# Designing a Binder for an RNA 2',3'-Cyclic Phosphodiesterase, Substitution by Substitution

The target is RNA 2',3'-cyclic phosphodiesterase from a Terriglobia bacterium; the sequence shown may be one domain of it. The binder is an 80-residue minibinder. Nothing here is measured: the structures are predicted, and each change in binding reflects how a structure prediction model scores that variant's interface.

Target sequence: MRLFTGIDLAPEILLRLERLITALRPEALIKWSPLDNLHVTIKFIGEWPESDLDRLHEVLASLPPREPFSVEIRDLGWFPNEGSPRVLWAGIHGGEALESLAQDVEQRLETLGINKEGRVFAPHLTLARIKNPVPLQRLRQKVREMQPAALGHFSVSRFVLFRSEPGSNASIYRRLREYALEPTESALAARNA

Starting binder sequence: DDDDDEEISEEVLRKFLKQLKNSPQYKKLYKQFKKKLSQNKDGTFTITEIFDILANFFGDDDDDYYDISDELLSIYRELQ

Structure prediction before any mutation:
Amino acid sequence: MRLFTGIDLAPEILLRLERLITALRPEALIKWSPLDNLHVTIKFIGEWPESDLDRLHEVLASLPPREPFSVEIRDLGWFPNEGSPRVLWAGIHGGEALESLAQDVEQRLETLGINKEGRVFAPHLTLARIKNPVPLQRLRQKVREMQPAALGHFSVSRFVLFRSEPGSNASIYRRLREYALEPTESALAARNA
Amino acid sequence: DDDDDEEISEEVLRKFLKQLKNSPQYKKLYKQFKKKLSQNKDGTFTITEIFDILANFFGDDDDDYYDISDELLSIYRELQ
Repeated sequence: MRLFTGIDLAPEILLRLERLITALRPEALIKWSPLDNLHVTIKFIGEWPESDLDRLHEVLASLPPREPFSVEIRDLGWFPNEGSPRVLWAGIHGGEALESLAQDVEQRLETLGINKEGRVFAPHLTLARIKNPVPLQRLRQKVREMQPAALGHFSVSRFVLFRSEPGSNASIYRRLREYALEPTESALAARNA
Repeated sequence: DDDDDEEISEEVLRKFLKQLKNSPQYKKLYKQFKKKLSQNKDGTFTITEIFDILANFFGDDDDDYYDISDELLSIYRELQ
């Protein structure tokens, strides 16, 4: 099975991204991400045997309790660069809380032999992909006019184990498990007092 | 025009190829990268060369092209 961990987007963010993509789509003939596929990857796992899925679930469920946190979607970028781009992405800003979650997920997965080292966690949200040369001047201009692109904030209260499967027009991302972020007992007691 | 033939760092390439090597469904793609790499004088690829290999290997509307492109982008950004 081809697996990764990630974060789903809130419905209000998906609405804003739908409006953004709709505004940009006429400017170039490129492959835009389906709304159902929009997500933020925390850690790629890659190929994983189905017979070991319970071990993976147990390890991911063992993450320490932590408060839900806010993530901002802000700015648009190109990969590798604006001159010869292959990806158009949106920036993801979740500060120390998001970085801590990614670090803990990586550490738990390492206990299963899922190696990683990626020093600085640099999350992104892929909006579109450019496979073949096409005219991009209008799209580049439109993207520049939208910068800085403030696309909203949302609360992260869980992360997800995804399976990537082939689809007829786009990959199907199945949610195999969700892992709630559960506040500590001390934080819950304070909130209820 | 600007120079958009930036070579990928050896560490980014190594991590990317390792992920392909460890995926049974990408064994053929991994072998293509290794064959092409042995023909390159500098022991690496430009970013354009990587995407051209991916684009030629996968057909139109092949979702694996897009998933692998995301994986490459993640590795690249984390090692910057």

## How the starting design sits

The binder is helical, and its last long helix, roughly residues 65 to 79, lies along the target. On this helix, the binder's Leu73 nestles among the target's Phe79, Val87, Trp89 and His124. Asp70 forms a salt bridge with the target's Arg129, and Glu71 forms one with Arg2. The helix before it adds Phe51, which rests against Phe79 and Arg86, and Asp52, which pairs with Arg86. The loop between these helices carries Asp63, whose side chain hydrogen-bonds to the target's backbone at Gly167, Ala170 and Ser171.

The target surface therefore offers a greasy, partly aromatic patch with many positive charges around it. In each round, a variant of the best design so far, the parent, is compared with that parent. It becomes the new parent only if it is predicted to do better.

## Round 1: Thr48→Asn

Thr48→Asn is predicted to leave the design a stronger binder, so Asn48 is carried forward. Position 48 is on the helix that also holds Phe51. Thr48 makes only slight contact with the target's Arg86, whereas Asn48 hydrogen-bonds to it. Asparagine's polar amide probably suits the charged arginine better than threonine's short side chain. Elsewhere, the backbone of the binder's Asp4 gains a hydrogen bond to the target's Asn81.

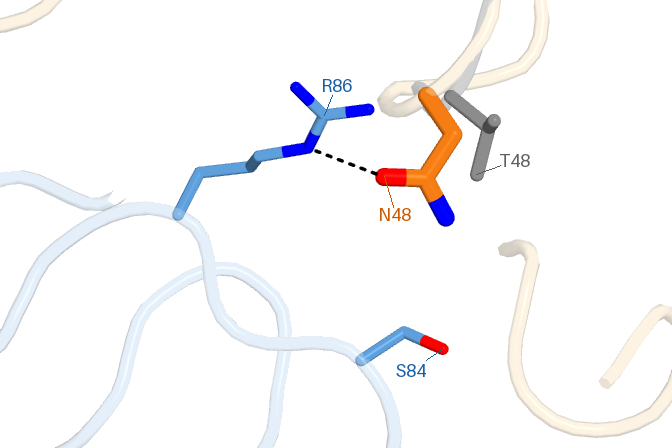
Close-up of Thr48→Asn, with the old side chain in gray, the new one in orange, and the target's Ser84 and Arg86 in blue. Throughout, dashed lines are the polar contacts of just the one model drawn; the text follows the consensus of the predictions, so the two can differ.

## Round 2: Lys15→Arg with Tyr76→Lys

Assessed together, Lys15→Arg and Tyr76→Lys give a binder that is predicted to underperform the parent by a wide margin, and the parent stays. In the parent, Lys15 on the first helix forms a salt bridge with the target's Glu117, and Tyr76 on the last helix lies against Phe79. The model places neither new side chain reliably. Lysine has no aromatic ring to set against Phe79, which may contribute, but the round cannot separate the two substitutions.

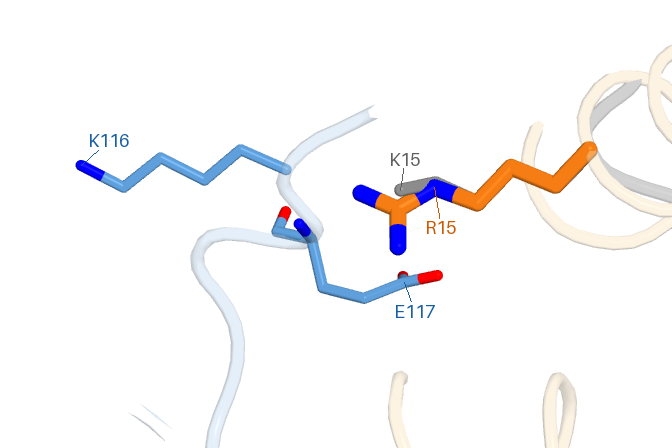
Close-up of Lys15→Arg, with the variant laid onto the earlier design's pose, near the target's Lys116 and Glu117.

## Round 3: Glu78→Ser

Glu78→Ser is expected to weaken the complex with the target, so the parent stays. Glu78, near the end of the last helix, sits against the target's Phe121, although its negative charge is also close to that of Glu117. Ser78 removes the like charge but makes only light contact with Arg119, Val120 and Ala122. The likely cost is size, since serine is too small to replace glutamate's packing. The binder's Leu79 also loses its contact with Arg119, while new polar contacts from Asn48 and Asp60 do not make up the difference.

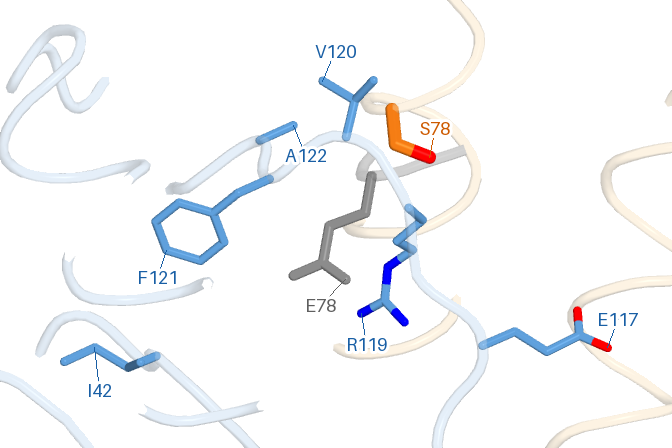
Close-up of Glu78→Ser, with the target's Ile42, Glu117, Arg119, Val120, Phe121 and Ala122.

## Round 4: Phe51→Val with Glu71→Lys

Scoring of Phe51→Val with Glu71→Lys places the predicted complex far below the parent, which is kept. Phe51 covers the target's Phe79 and Arg86, and Glu71 rests on Phe44. Neither replacement is positioned with confidence. One substitution trims an aromatic side chain and the other reverses a charge, so either could do harm, and this pair does not show which matters more.

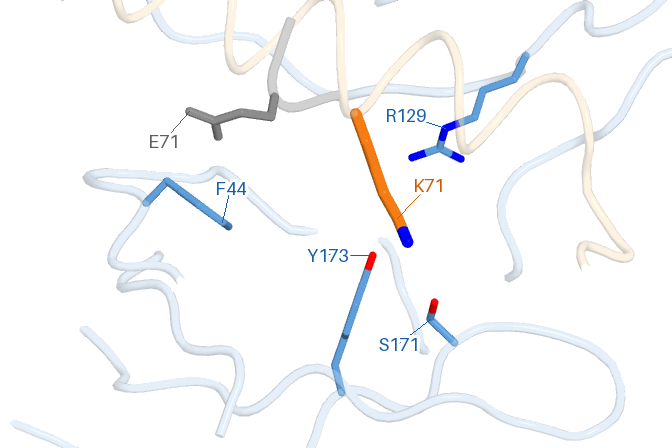
Close-up of Glu71→Lys, with the variant laid onto the earlier design's pose, near the target's Phe44, Arg129, Ser171 and Tyr173.

## Round 5: Phe51→Val

Phe51→Val on its own is predicted to leave a much weaker binder, and the parent stays. The phenylalanine's contacts with the target's Phe79 and Arg86 are no longer reliably modelled once valine takes its place. Valine is smaller and has no ring, so it probably cannot fill the same space. With Glu71 untouched, this round shows that the change at position 51 is enough by itself for a large predicted loss.

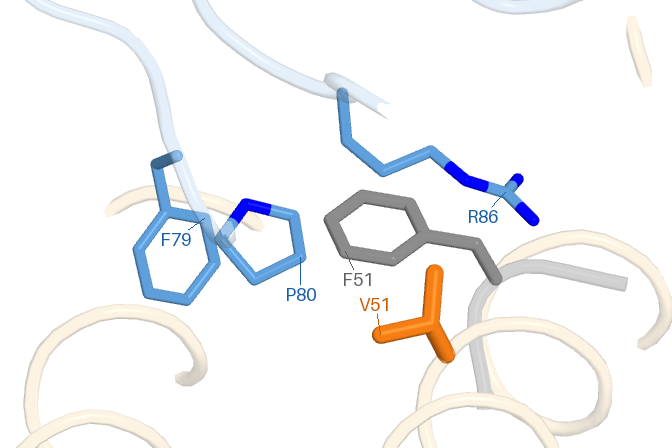
Close-up of Phe51→Val, with the target's Phe79, Pro80 and Arg86.

## Round 6: Asp63→Glu with Glu71→Lys

Assessed as a pair, Asp63→Glu and Glu71→Lys give a binder predicted to fall far short of the parent, which is retained. Asp63, in the loop before the last helix, hydrogen-bonds to the target's backbone at Gly167 and Ser171 and lies against Ala170 and Ser171. Glutamate keeps the charge but is longer, which may not suit so close a fit. Glu71 again gives up its place on Phe44 to a lysine. Neither new side chain has a dependable position, and the blame cannot be divided.

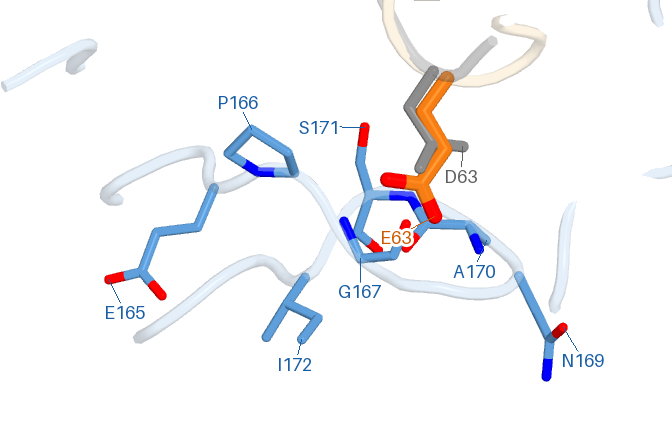
Close-up of Asp63→Glu, with the variant laid onto the earlier design's pose, near the target's Glu165, Pro166, Gly167, Asn169, Ala170, Ser171 and Ile172.

## Round 7: Ser23→Arg

Ser23→Arg is expected to weaken the complex with the target severely, so the parent stays. Ser23 lies in the loop after the first helix, with slight contact to the target's Glu47. Arginine might be expected to pair with that glutamate, but the model shows only a marginal contact with Phe44. Nearby, the binder's Gln19 loses Phe44 and Pro24 loses Glu47; farther off, Asp63 loses its hydrogen bond to Gly167. Arginine's bulk may disturb this loop, though the contacts only partly explain so large a drop.

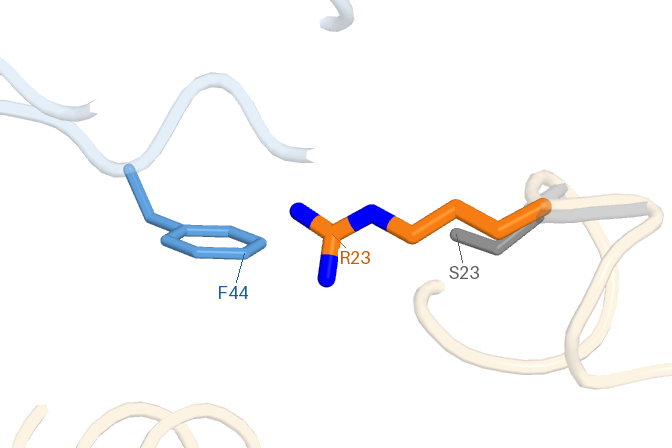
Close-up of Ser23→Arg, with the old binder laid onto the new pose, near the target's Phe44.

## Round 8: Leu73→Val

Scoring of Leu73→Val places the predicted complex below the parent, which remains in place. Leu73 sits mid-helix and touches the target's Phe79, Val87, Trp89 and His124. Val73 keeps Phe79 and His124 but loses Val87 and Trp89, plausibly because its side chain is smaller. Asn48 gains contacts with Ser84 and Arg86, yet the overall prediction is still worse.

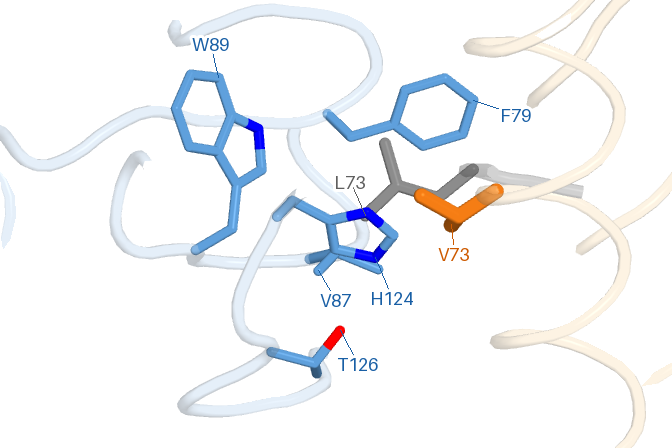
Close-up of Leu73→Val, with the target's Phe79, Val87, Trp89, His124 and Thr126.

## Round 9: Lys15→His with Gly59→Trp

Lys15→His together with Gly59→Trp is predicted to leave a far weaker binder, and the parent stays. Lys15 holds the target's Glu117 through a salt bridge, while Gly59, in the loop after the Phe51 helix, uses its backbone to hydrogen-bond to Lys131. Neither replacement settles into a trustworthy position. Tryptophan is much bulkier than glycine and may not fit in this loop, but the histidine could also contribute.

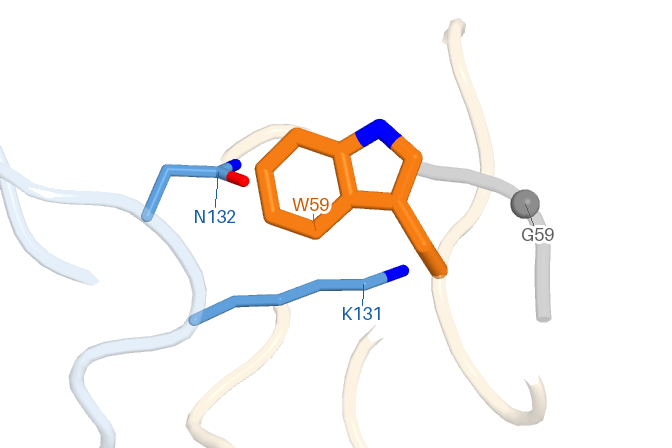
Close-up of Gly59→Trp, with the variant laid onto the earlier design's pose, near the target's Lys131 and Asn132.

## Round 10: Lys18→Gln

Assessed alone, Lys18→Gln gives a binder that is predicted to underperform the parent, which is kept. Lys18, on the first helix, lies against the target's Asn115; Gln18 finds no lasting partner. Glutamine is shorter, which may put Asn115 out of reach. Contacts made by the binder's Pro24, Tyr66 and Asp67 also disappear, and the substitution does not obviously explain those losses.

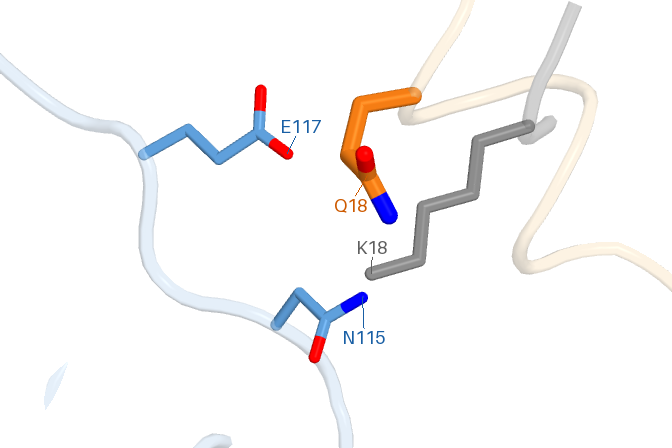
Close-up of Lys18→Gln, with the target's Asn115 and Glu117.

## Round 11: Ile68→Ser

Ile68→Ser is expected to weaken the complex with the target greatly, so the parent stays. Ile68 is on the last helix but has only a faint contact with the target's Arg2, and Ser68 is not confidently placed. Direct contacts therefore do not explain the size of the loss. One possibility is that the greasy isoleucine helps hold the binder itself together, a role polar serine would fill poorly.

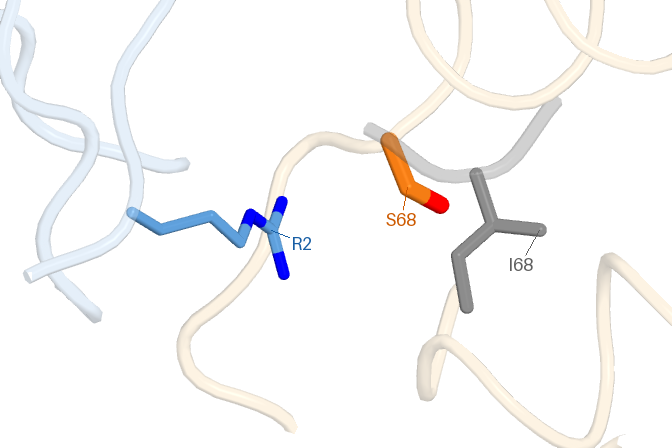
Close-up of Ile68→Ser, with the target's Arg2.

## Round 12: Tyr66→Asp with Leu73→Val

Scoring of Tyr66→Asp with Leu73→Val places the predicted complex far above the parent, so both substitutions are carried forward. Tyr66, at the start of the last helix, lies over the target's Lys31 and Arg129. Asp66 instead forms salt bridges with both, and its side chain hydrogen-bonds to the backbone of Ser171. A negative charge between two positive ones is a natural match.

Val73 again gives up Val87 and Trp89. Since that substitution alone is predicted to be harmful, the gain more likely comes from Asp66, although Tyr66→Asp is never tried by itself. Ser23 also gains a hydrogen bond to Arg2, while Asp63 and Asp67 each lose one.

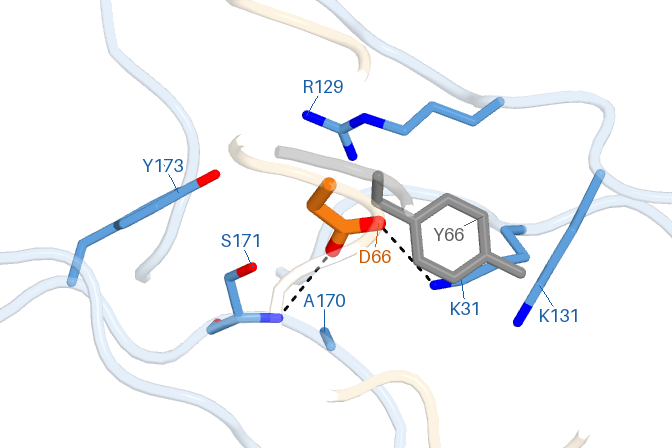
Close-up of Tyr66→Asp, with the target's Lys31, Arg129, Lys131, Ala170, Ser171 and Tyr173.

## Round 13: Val73→Ile with Leu79→Ala

Val73→Ile with Leu79→Ala is predicted to leave a weaker binder, and the parent stays. Ile73 recovers contact with the target's Val87 while keeping Phe79 and His124. Ala79, however, loses Leu79's packing against Gly118 and its backbone hydrogen bond to Arg119. Alanine's small size may be the larger problem, but the pair was not separated. Asp64 gains a salt bridge with Arg2, while Ser23 loses its hydrogen bond there.

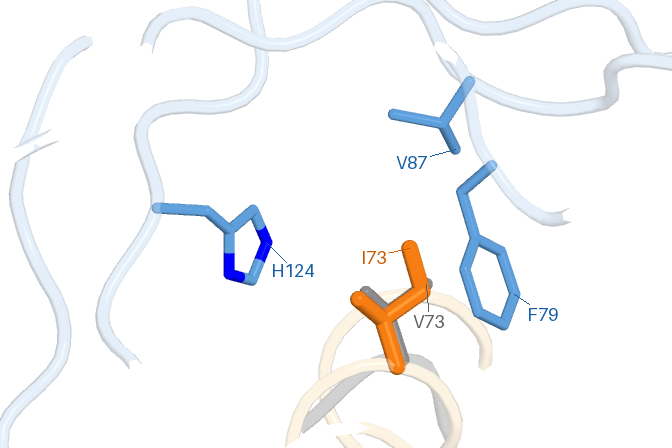
Close-up of Val73→Ile, with the target's Phe79, Val87 and His124.

## Round 14: Asp66→Met with Ile68→Ala

Assessed together, Asp66→Met and Ile68→Ala give a binder predicted to trail the parent by a wide margin, so the parent stays. Met66 still lies against the target's Arg129, Ala170 and Ser171, but it has no charge with which to hold Lys31 and Arg129. That loss plausibly matters. Ala68 has no stable contact with the target, and its share of the damage is unknown.

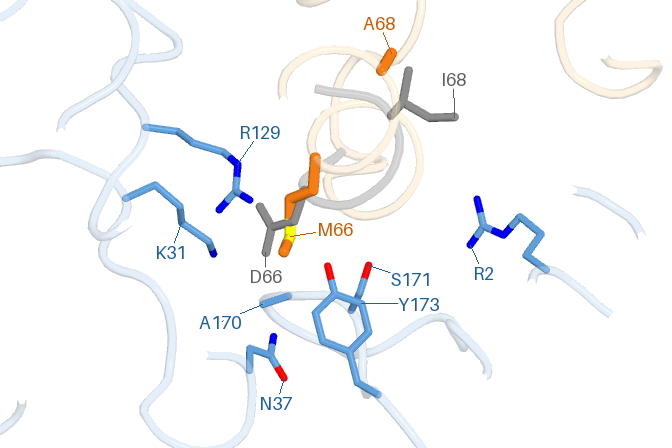
Close-up of Asp66→Met and Ile68→Ala, with the target's Arg2, Lys31, Asn37, Arg129, Ala170, Ser171 and Tyr173.

## Round 15: Phe51→Val, in the newer parent

Phe51→Val is expected to weaken the complex with the target severely in this background too, and the parent stays. This time Val51 is modelled clearly: it keeps Arg86 but loses Phe79. The smaller, ringless side chain probably leaves that aromatic residue poorly covered. Glu11 also loses its salt bridge with Arg119, and new contacts from Asp63, Asp70 and Arg77 do not compensate.

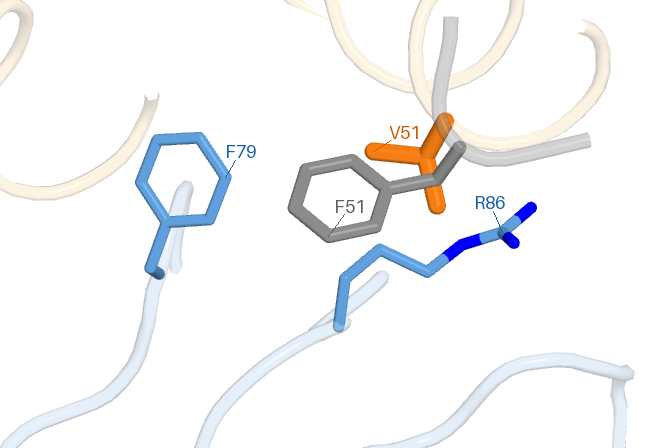
Close-up of Phe51→Val in the newer parent, with the target's Phe79 and Arg86.

## Round 16: Glu11→Gln with Glu71→Gly

Scoring of Glu11→Gln with Glu71→Gly places the predicted complex far below the parent, which is retained. Glu11, on the first helix, forms a salt bridge with the target's Arg119. Glu71 forms one with Arg2 and also rests on Phe44. Neither replacement keeps a steady contact. Both remove a negative charge that faces an arginine, a likely reason for the loss, but their effects cannot be separated.

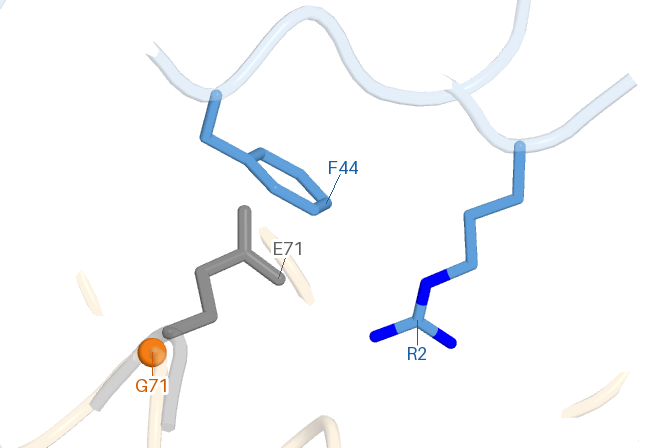
Close-up of Glu71→Gly, with the target's Arg2 and Phe44.

## Round 17: Asp60→Tyr

Asp60→Tyr is predicted to leave a much weaker binder, so the parent stays. Asp60, in the loop before the last helix, has only a glancing contact with the target's Ser168. Tyr60 gains a backbone hydrogen bond to Lys131, and Glu78 gains a salt bridge with Arg119. Against this, Glu11 loses its salt bridge with Arg119 and Lys15 a hydrogen bond to the backbone of Glu117. Tyrosine's bulk may strain the loop, but the contacts do not fully explain so large a drop.

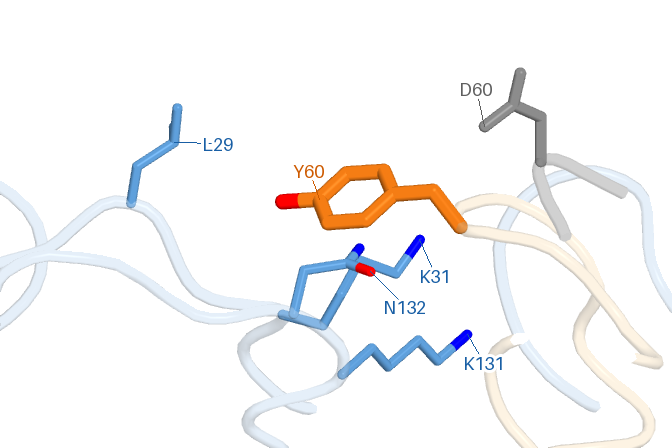
Close-up of Asp60→Tyr, with the old binder laid onto the new pose, near the target's Leu29, Lys31, Lys131 and Asn132.

## The final design

The best design overall is the parent from round 12. It carries Thr48→Asn, Tyr66→Asp and Leu73→Val, and is predicted to bind far better than the starting design.

Final binder sequence: DDDDDEEISEEVLRKFLKQLKNSPQYKKLYKQFKKKLSQNKDGTFTINEIFDILANFFGDDDDDYDDISDELVSIYRELQ

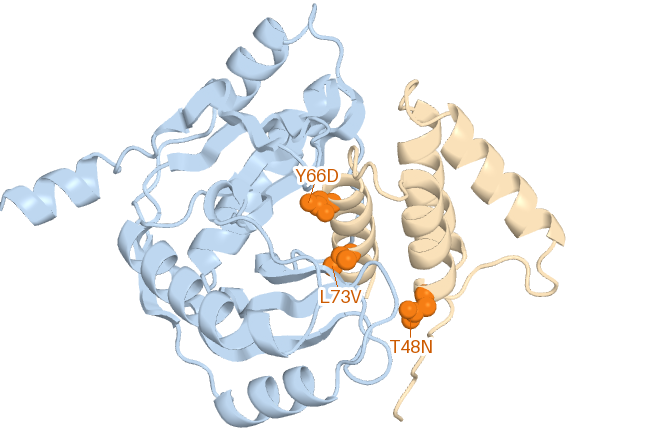
The whole final complex, with the target in pale blue, the binder in pale orange, and the side chains that differ from the start shown as orange spheres.

## What this target wants from a binder

The predictions favor negative side chains facing the target's arginines and lysines. Asp66 is the clearest case, reaching Lys31 and Arg129, although it arrived together with Val73. Glu71, opposite Arg2 and Phe44, and Glu11, opposite Arg119, also look worth keeping, but they were changed only alongside other residues. At position 48, a polar asparagine suits Arg86 better than threonine does.

The greasy patch needs enough bulk. Phe51 has the firmest support: trimming it to valine, alone, is predicted to be very costly in two different parents. Position 73 calls for a hydrophobic residue, but the best one is unsettled. Valine is worse than leucine on its own yet present in the best design, and isoleucine was tried only alongside Leu79→Ala.

At the edges, the predictions favor keeping Lys18 near Asn115 and Glu78 near Phe121. They also advise against arginine at position 23, tyrosine at position 60 and serine at position 68. Ile68 is a useful reminder that a residue with little direct contact can still matter a great deal to the predicted complex.